A phenylalanine juts from one helix of the target, a DUF982 domain-containing protein from Bosea, and two helices of an 82-residue minibinder gather around it. Every structure and change in binding described here comes from computer prediction, not from measurement.

The target's sequence: MNTEHFERPVVILVGLGHPAAISSVMEAYMFLVDWPPSKRDPAHHFAIKACLAAMRGDVEAETVRGIFVTLAEKYDILAPDAVAFTAPYKEGPQGRA

The starting binder, which is the first lead: MKRERRRRRREALEKLKEELARLIERVRRRAAGKGRRARRAARRVDAAFRLFQRFDEEFDDEEAVEAALLVKKYIERELRRQ

This is the structural model for those sequences.
Amino acid sequence: MNTEHFERPVVILVGLGHPAAISSVMEAYMFLVDWPPSKRDPAHHFAIKACLAAMRGDVEAETVRGIFVTLAEKYDILAPDAVAFTAPYKEGPQGRA
Amino acid sequence: MKRERRRRRREALEKLKEELARLIERVRRRAAGKGRRARRAARRVDAAFRLFQRFDEEFDDEEAVEAALLVKKYIERELRRQ
């Protein structure tokens, strides 16, 4: 299967703890490019390059999901399992407009 | 001073790369005795490590250390899920 969709969404906390589901490489990429410039670090840069690589077909979406989950954990924005079950589905940054 | 700091960062980066290689080998060994799901998970972390290796030349040593640490955390997450 050569899709950009994750097998399972990544639920992150945005704003004042609002849960948001990230379900694809494109959604992860859009979230990362919206990330505040003052908080970007080399790990963020690596995650961006991973997303772009997946869009080119060089790496599978599930690898990007693993990288993104790990970055979200580093940033302390990964939602706990209990919160993830109650989160309404939304596309990443596009869903916030 | 600048030269010595650069050398120390390079040494730290090389040690971290050696650690990543050991962790990847451990993931592969655990997956070899298990089913398809475990082997796919091992291939994913291996792909992340190979991706880091491709970008390593594009990063300065500080950036490379931070990217390697992220990949290390990913591998460790997969090991905990075993």
């Amino acid at each position: 299967m050569n899709t950009e969709h994750f097998e399972r969404p990544v639920v992150i906390l945005v704003g004042l703890g609002h849960p948001a589901a990230i379900s694809s490489v494109m959604e992860a990429y859009m979230f990362l490019v919206d990330w505040p410039p003052s908080k970007r670090d080399p790990a963020h840069h690596f995650a961006i390059k991973a997303c772009l690589a997946a869009m080119r077909g060089d790496v599978e979406a599930e690898t990007v999901r693993g990288i993104f989950v790990t970055l979200a954990e580093k940033y302390d924005i990964l939602a706990p399992d209990a919160v993830a079950f109650t989160a309404p589905y939304k596309e990443g940054p596009q869903g916030r407009a | 001073m600048k030269r010595e700091r650069r050398r120390r960062r390079r040494e730290a980066l090389e040690k971290l790369k050696e650690e990543l290689a050991r962790l990847i080998e451990r993931v592969r060994r655990r997956a070899a005795g298990k089913g398809r799901r475990a082997r796919r998970a091992a291939r994913r972390v291996d792909a992340a490590f190979r991706l880091f290796q491709r970008f390593d030349e594009e990063f300065d040593d500080e950036e490379a250390v931070e990217a390697a640490l992220l990949v290390k955390k990913y591998i460790e997450r997969e090991l905990r899920r075993q």

Each round mutates the binder and compares the result with the current lead.

Leu70, on the binder's third helix, rests against the target's Ala43, Thr70 and Leu71. What does p.Leu70Phe do to complex formation? It is predicted to leave it essentially unaffected, and the lead stands. The ring adds contacts with the target's Phe46 and Ile67, but binder Arg44 loses a salt bridge and a hydrogen bond, so gains and losses may cancel.

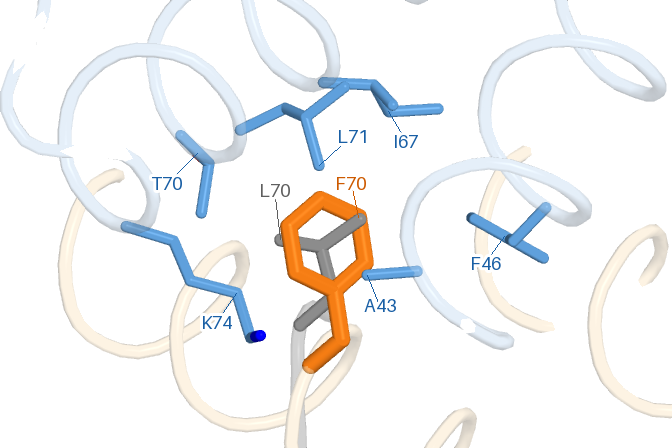
The site of p.Leu70Phe near target Ala43, Phe46, Ile67, Thr70 and Leu71, with the old side chain gray, the new one orange and target residues blue. Only one of the repeated predictions is pictured each time, with dashes for its possible hydrogen bonds; the description keeps to bonds found in a majority of the models.

Consider p.Ala47Glu, where the second helix meets target Thr63, together with p.Leu70Gly at the leucine just discussed. Do they raise, lower or preserve binding? They lower it, the model says. Glu47 hydrogen-bonds to the target's Thr63 and Glu60 backbone but sits near Glu60's negative charge, while Gly70 hardly reaches the target. Either repulsion or lost packing could be responsible.

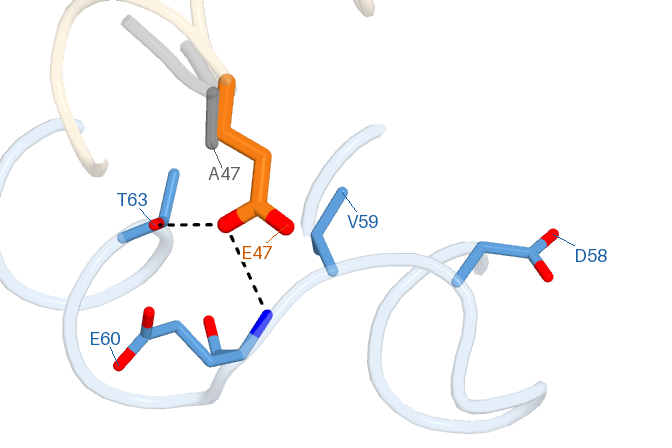
The site of p.Ala47Glu, with target Asp58, Val59, Glu60 and Thr63.

Binder Phe59, in a loop, lies against target His45, Phe46 and Lys49. Will the target be bound less tightly after p.Phe59Trp and p.Ala47Trp, the latter again beside target Thr63? Yes, far less tightly, by prediction. Trp47 adds target Val59, while Trp59 trades Phe46 and Lys49 for Pro42. One or both rings may be too bulky for their sites.

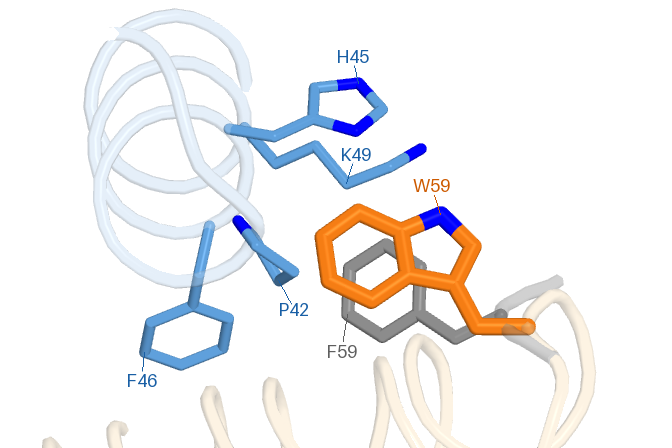
The site of p.Phe59Trp, with target Pro42, His45, Phe46 and Lys49.

On the second helix, Phe55 covers target Phe46 and Lys49; on the third, Tyr74 covers target Gly66, Ile67 and Thr70. Is binding impaired by p.Phe55Met with p.Tyr74Thr? Yes, modelled binding is impaired. Met55 keeps both partners, while Thr74 hydrogen-bonds to target Thr70 but loses Ile67. Giving up two flat rings probably costs packing, though their shares cannot be separated.

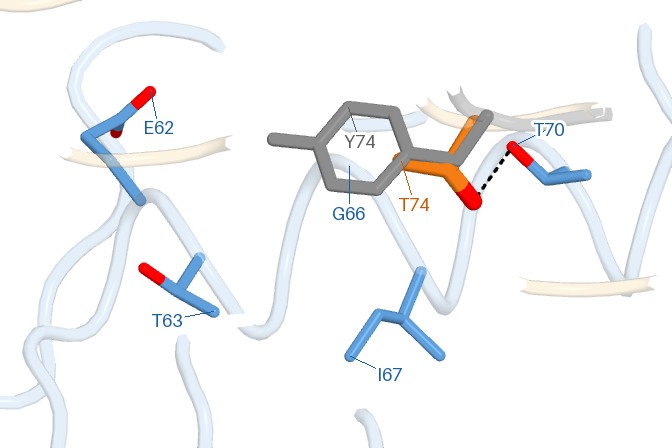
The site of p.Tyr74Thr, with target Gly66, Ile67 and Thr70.

Little Ala67, on the third helix, touches target Phe46. Does p.Ala67Val compromise binding relative to the current lead? No, it is a predicted improvement, and it becomes the lead. Valine keeps Phe46 and reaches target Pro42, which binder Phe59 now touches too. Its two extra methyl groups plausibly fill a gap between nonpolar surfaces.

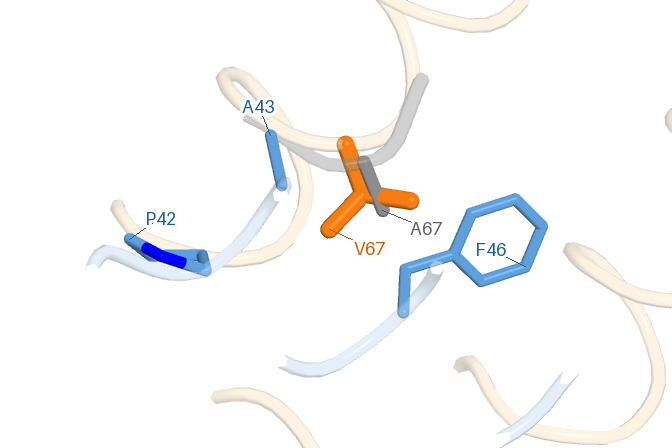
The site of p.Ala67Val, with target Pro42, Ala43 and Phe46.

Now p.Val67Ala takes back that valine on target Pro42 and Phe46, and p.Tyr74Phe removes the hydroxyl from the ring over Gly66, Ile67 and Thr70. How does complex formation respond? It is predicted to be about the same, so the lead keeps Val67 and Tyr74. Ala67 loses Pro42 and Phe74 loses Ile67, while binder Leu51 and Phe55 gain partners. The contacts do not clearly explain why surrendering valine costs so little here.

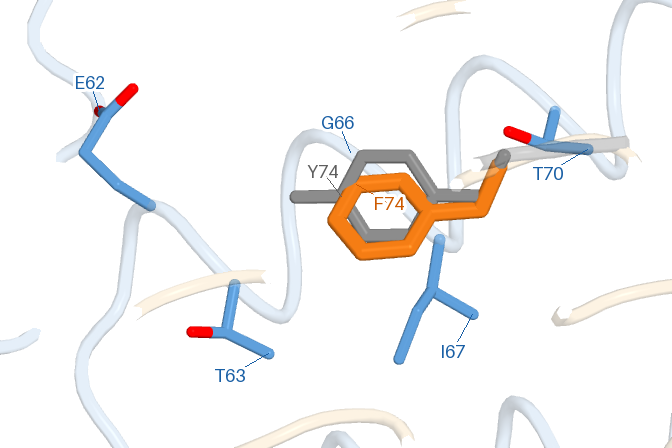
The site of p.Tyr74Phe, with target Gly66, Ile67 and Thr70.

Consider p.Ala31Gly, at a loop residue with no lasting target contact. Does binding rise, fall or hold? In the prediction, it falls. Glycine makes no lasting contact either, so the interface offers no explanation. A more flexible backbone might unsettle the binder's fold.

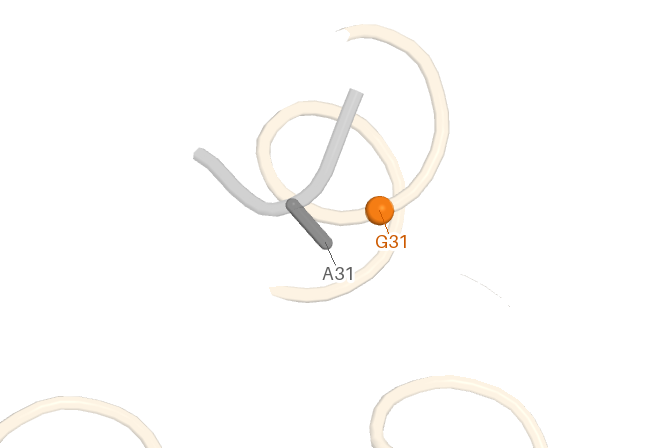
The site of p.Ala31Gly, with no target residue near enough to be drawn.

Glu63, on the binder's third helix, leans on target Pro42, and Tyr74 still covers Gly66, Ile67 and Thr70. Will p.Glu63Val and p.Tyr74Gln loosen the grip? Yes, the computed grip is much looser. Both new residues keep the old partners, although binder Arg54 loses its salt bridge to target Asp58. A flexible amide may be a poor substitute for a ring, but the valine could also be to blame.

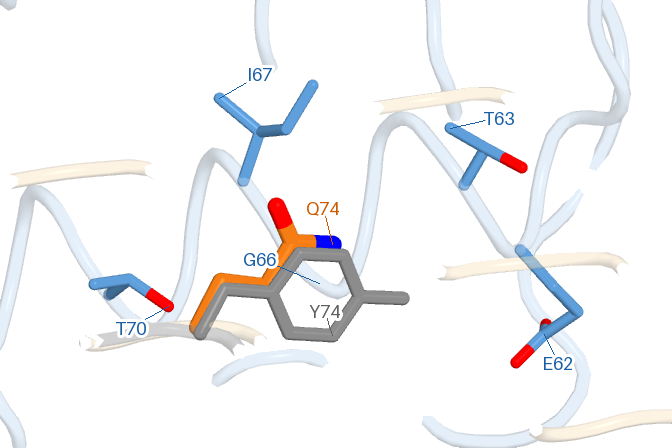
The site of p.Tyr74Gln, with target Gly66, Ile67 and Thr70.

In the current lead, Phe59 touches target Pro42, His45 and Phe46, and Leu70 touches Ala43, Thr70 and Leu71. Is binding impaired by p.Phe59Asn with p.Leu70Phe? Not at all; it is predicted to be enhanced, and both mutations join Val67 in the lead. Asn59 only grazes target His45, Phe70 adds Phe46 and Ile67, and binder Arg43 forms a salt bridge with target Glu60. Since p.Leu70Phe alone made no clear difference to the starting binder, we cannot credit it alone. Perhaps the new ring fits better with Val67 present or the loop's ring gone.

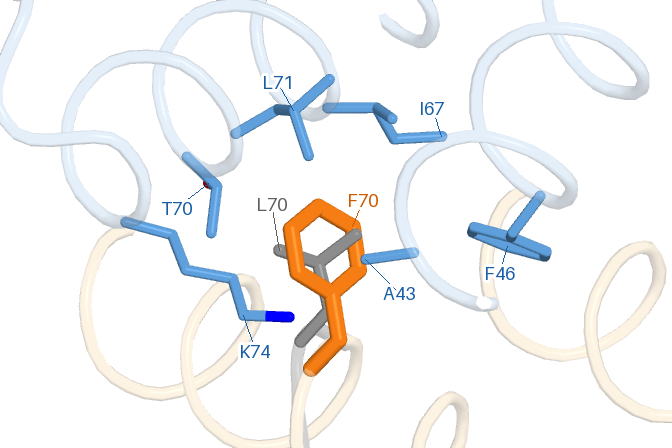
The site of p.Leu70Phe, with target Ala43, Phe46, Ile67, Thr70 and Leu71.

Ala48, on the second helix, now just brushes target Phe46 and Thr63, while Tyr74 rests on Gly66 and Thr70. Do p.Ala48Gly and p.Tyr74Phe compromise binding? No, they roughly match the current lead in the model, and it stays. Gly48 is just as marginal, and Phe74 adds target Ile67. Neither the methyl nor the hydroxyl seems to contribute much.

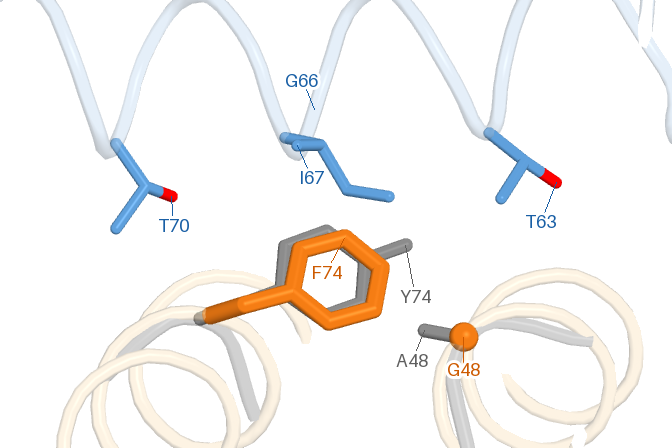
The sites of p.Tyr74Phe and p.Ala48Gly, with target Thr63, Gly66, Ile67 and Thr70.

Binder Phe55 now lies against target His45 and Phe46. What would you expect of complex formation after p.Phe55Asn? It is predicted to be disfavoured. Asn55 contacts target Phe46 and hydrogen-bonds to Lys49, but leaves His45. That bond apparently cannot repay the loss of a broad nonpolar face.

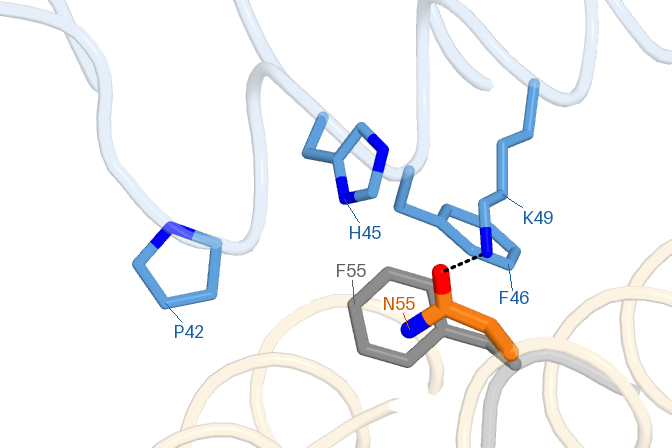
The site of p.Phe55Asn, with target Pro42, His45, Phe46 and Lys49.

Consider p.Asn59Thr, at the fringe of target His45, with p.Phe70Thr, at the ring spanning Ala43, Phe46, Ile67, Thr70 and Leu71. Is binding raised, lowered or preserved? Predicted binding is sharply lowered. Thr59 has no persistent contact, the new threonine at 70 retains only the target's Thr70, and binder Arg43 loses its salt bridge. The uncovered patch is a likely cause, though the loop may contribute.

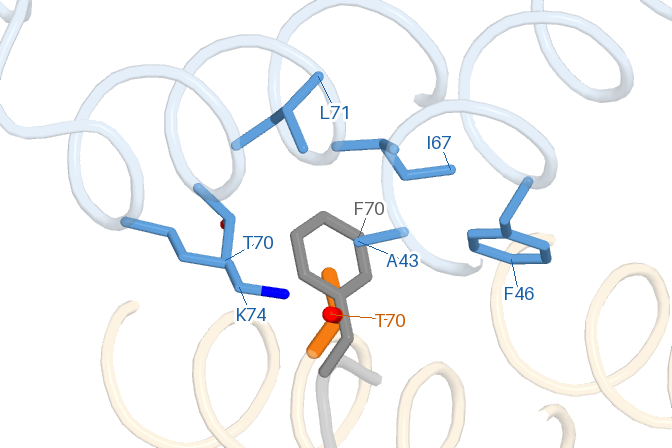
The site of p.Phe70Thr, made alongside p.Asn59Thr, with target Ala43, Phe46, Ile67, Thr70 and Leu71.

Will the target be bound less tightly if p.Phe70Thr alone replaces that same ring? Yes, less tightly, the model predicts. Threonine only skims the target's Ala43 and Thr70, so it seems too short and polar for this patch. The drop is smaller than in the previous round, suggesting that p.Asn59Thr added a cost there.

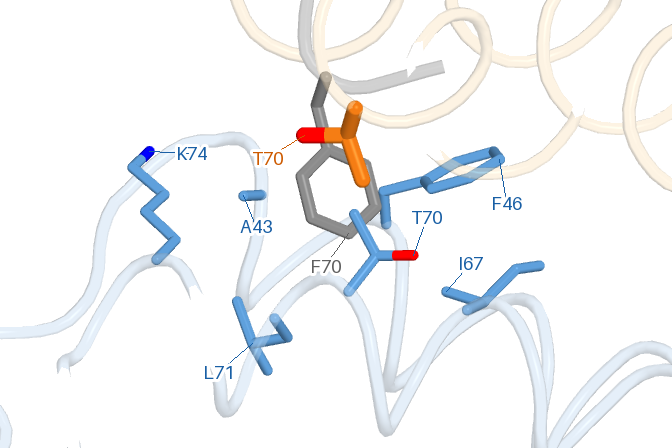
The site of p.Phe70Thr, with target Ala43, Phe46, Ile67, Thr70 and Leu71.

Arg44, on the second helix, lies along target Glu62 and Thr63. Is binding impaired by p.Arg44Leu? No, it is predicted to be preserved, and the lead is unchanged. Leucine meets target Glu60 and Glu62, with a backbone hydrogen bond to Thr63, while binder Arg40 pairs with Glu60. Position 44 may need only a carbon chain when neighbours supply the charge.

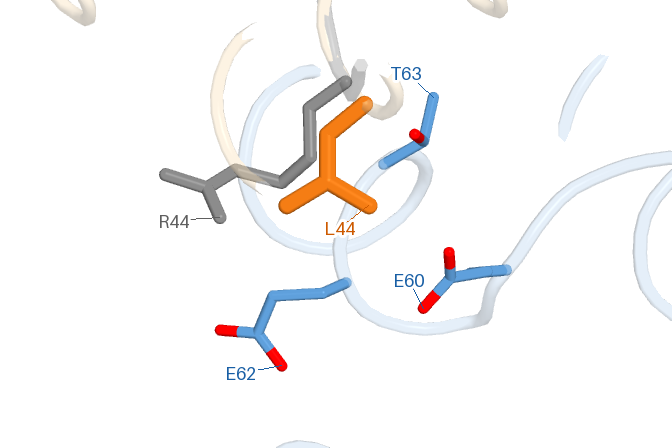
The site of p.Arg44Leu, with target Glu60, Glu62 and Thr63.

Binder Arg40, on that same helix, forms a salt bridge with target Glu7, while Ala32 sits in a loop clear of the target. Do p.Ala32Arg and p.Arg40Gln compromise binding? No, computed binding is about level, and neither is kept. Neither new residue holds a contact. The lost bridge may be worth little, as is common for charges exposed to water.

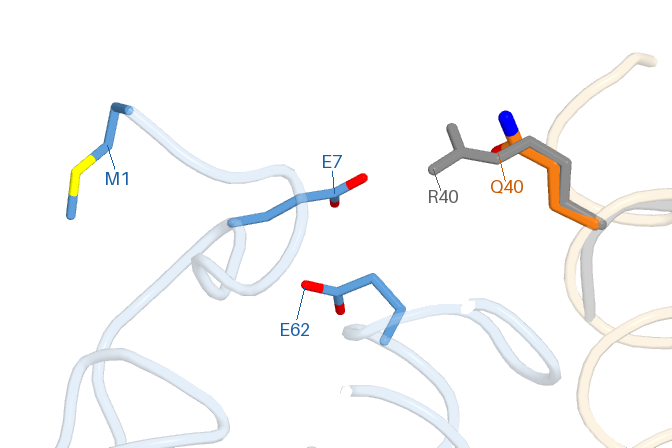
The site of p.Arg40Gln, with target Met1, Glu7 and Glu62.

Return to Phe55, on target His45 and Phe46, and Tyr74, on Gly66 and Thr70. How does complex formation fare with p.Phe55Trp and p.Tyr74Trp? It is predicted to be strongly disfavoured. Yet Trp55 adds target Pro42 and Lys49, and Trp74 hydrogen-bonds to the Gly66 backbone. These contacts do not explain the loss; one or both larger rings may strain the fit.

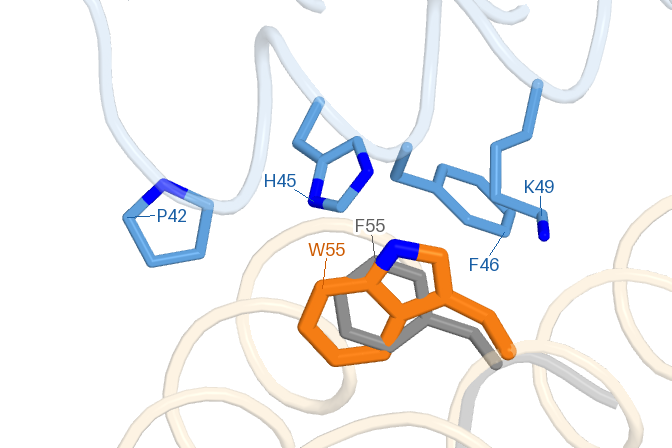
The site of p.Phe55Trp, with target Pro42, His45, Phe46 and Lys49.

Consider p.Tyr74Phe by itself, again over target Gly66 and Thr70. Does it raise, lower or preserve binding? It preserves predicted binding, and tyrosine stays. Phe74 keeps Gly66 and exchanges Thr70 for Ile67, while binder Arg77 takes up Thr70. The hydroxyl appears dispensable.

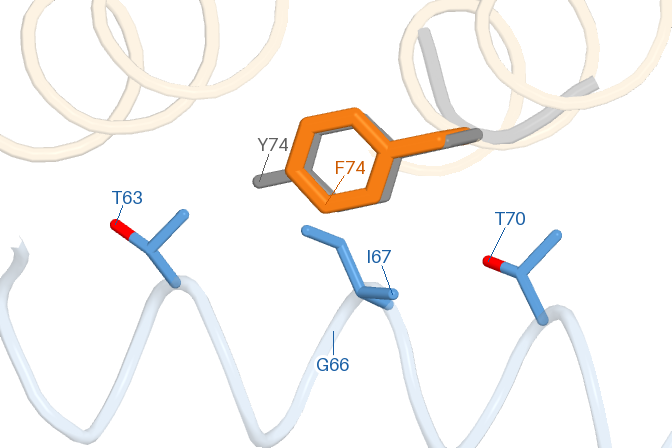
The site of p.Tyr74Phe, with target Thr63, Gly66, Ile67 and Thr70.

The best design overall carries p.Phe59Asn, p.Ala67Val and p.Leu70Phe. It is predicted to bind better than the starting binder, with a confidently modelled interface.

Its sequence: MKRERRRRRREALEKLKEELARLIERVRRRAAGKGRRARRAARRVDAAFRLFQRFDEENDDEEAVEVALFVKKYIERELRRQ

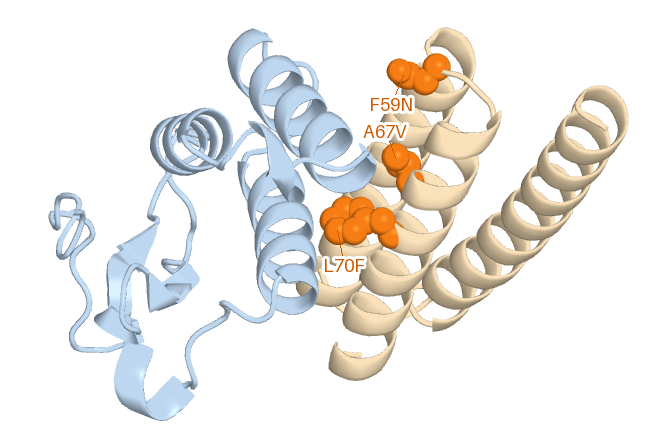
The whole final complex, with the target pale blue, the binder pale orange and the side chains that differ from the start as orange spheres.

So what does this target want? The predictions favour a nonpolar enclosure for its Phe46, built from binder Leu51, Phe55, Val67, Phe70 and Val71. Position 67 does well with valine reaching target Pro42. Position 70 needs a large hydrophobic side chain, leucine or phenylalanine, with phenylalanine faring best alongside Val67 and a small, polar Asn59. Position 55 prefers phenylalanine among the residues tried, and position 74 takes tyrosine or phenylalanine over target Gly66. At the rim, binder Arg43, Glu58 and Arg77 pair with target Glu60, Lys49 and Glu73, while the arginines at 40 and 44 appear replaceable.

The predictions argue against small polar residues at 55 or 70 and against glycine at 31. They also discourage tryptophan at 47, 55, 59 or 74, and threonine or glutamine at 74, although these were tried only in pairs. An added hydrogen bond is no reason to expect tighter binding here if it comes at the expense of close nonpolar packing.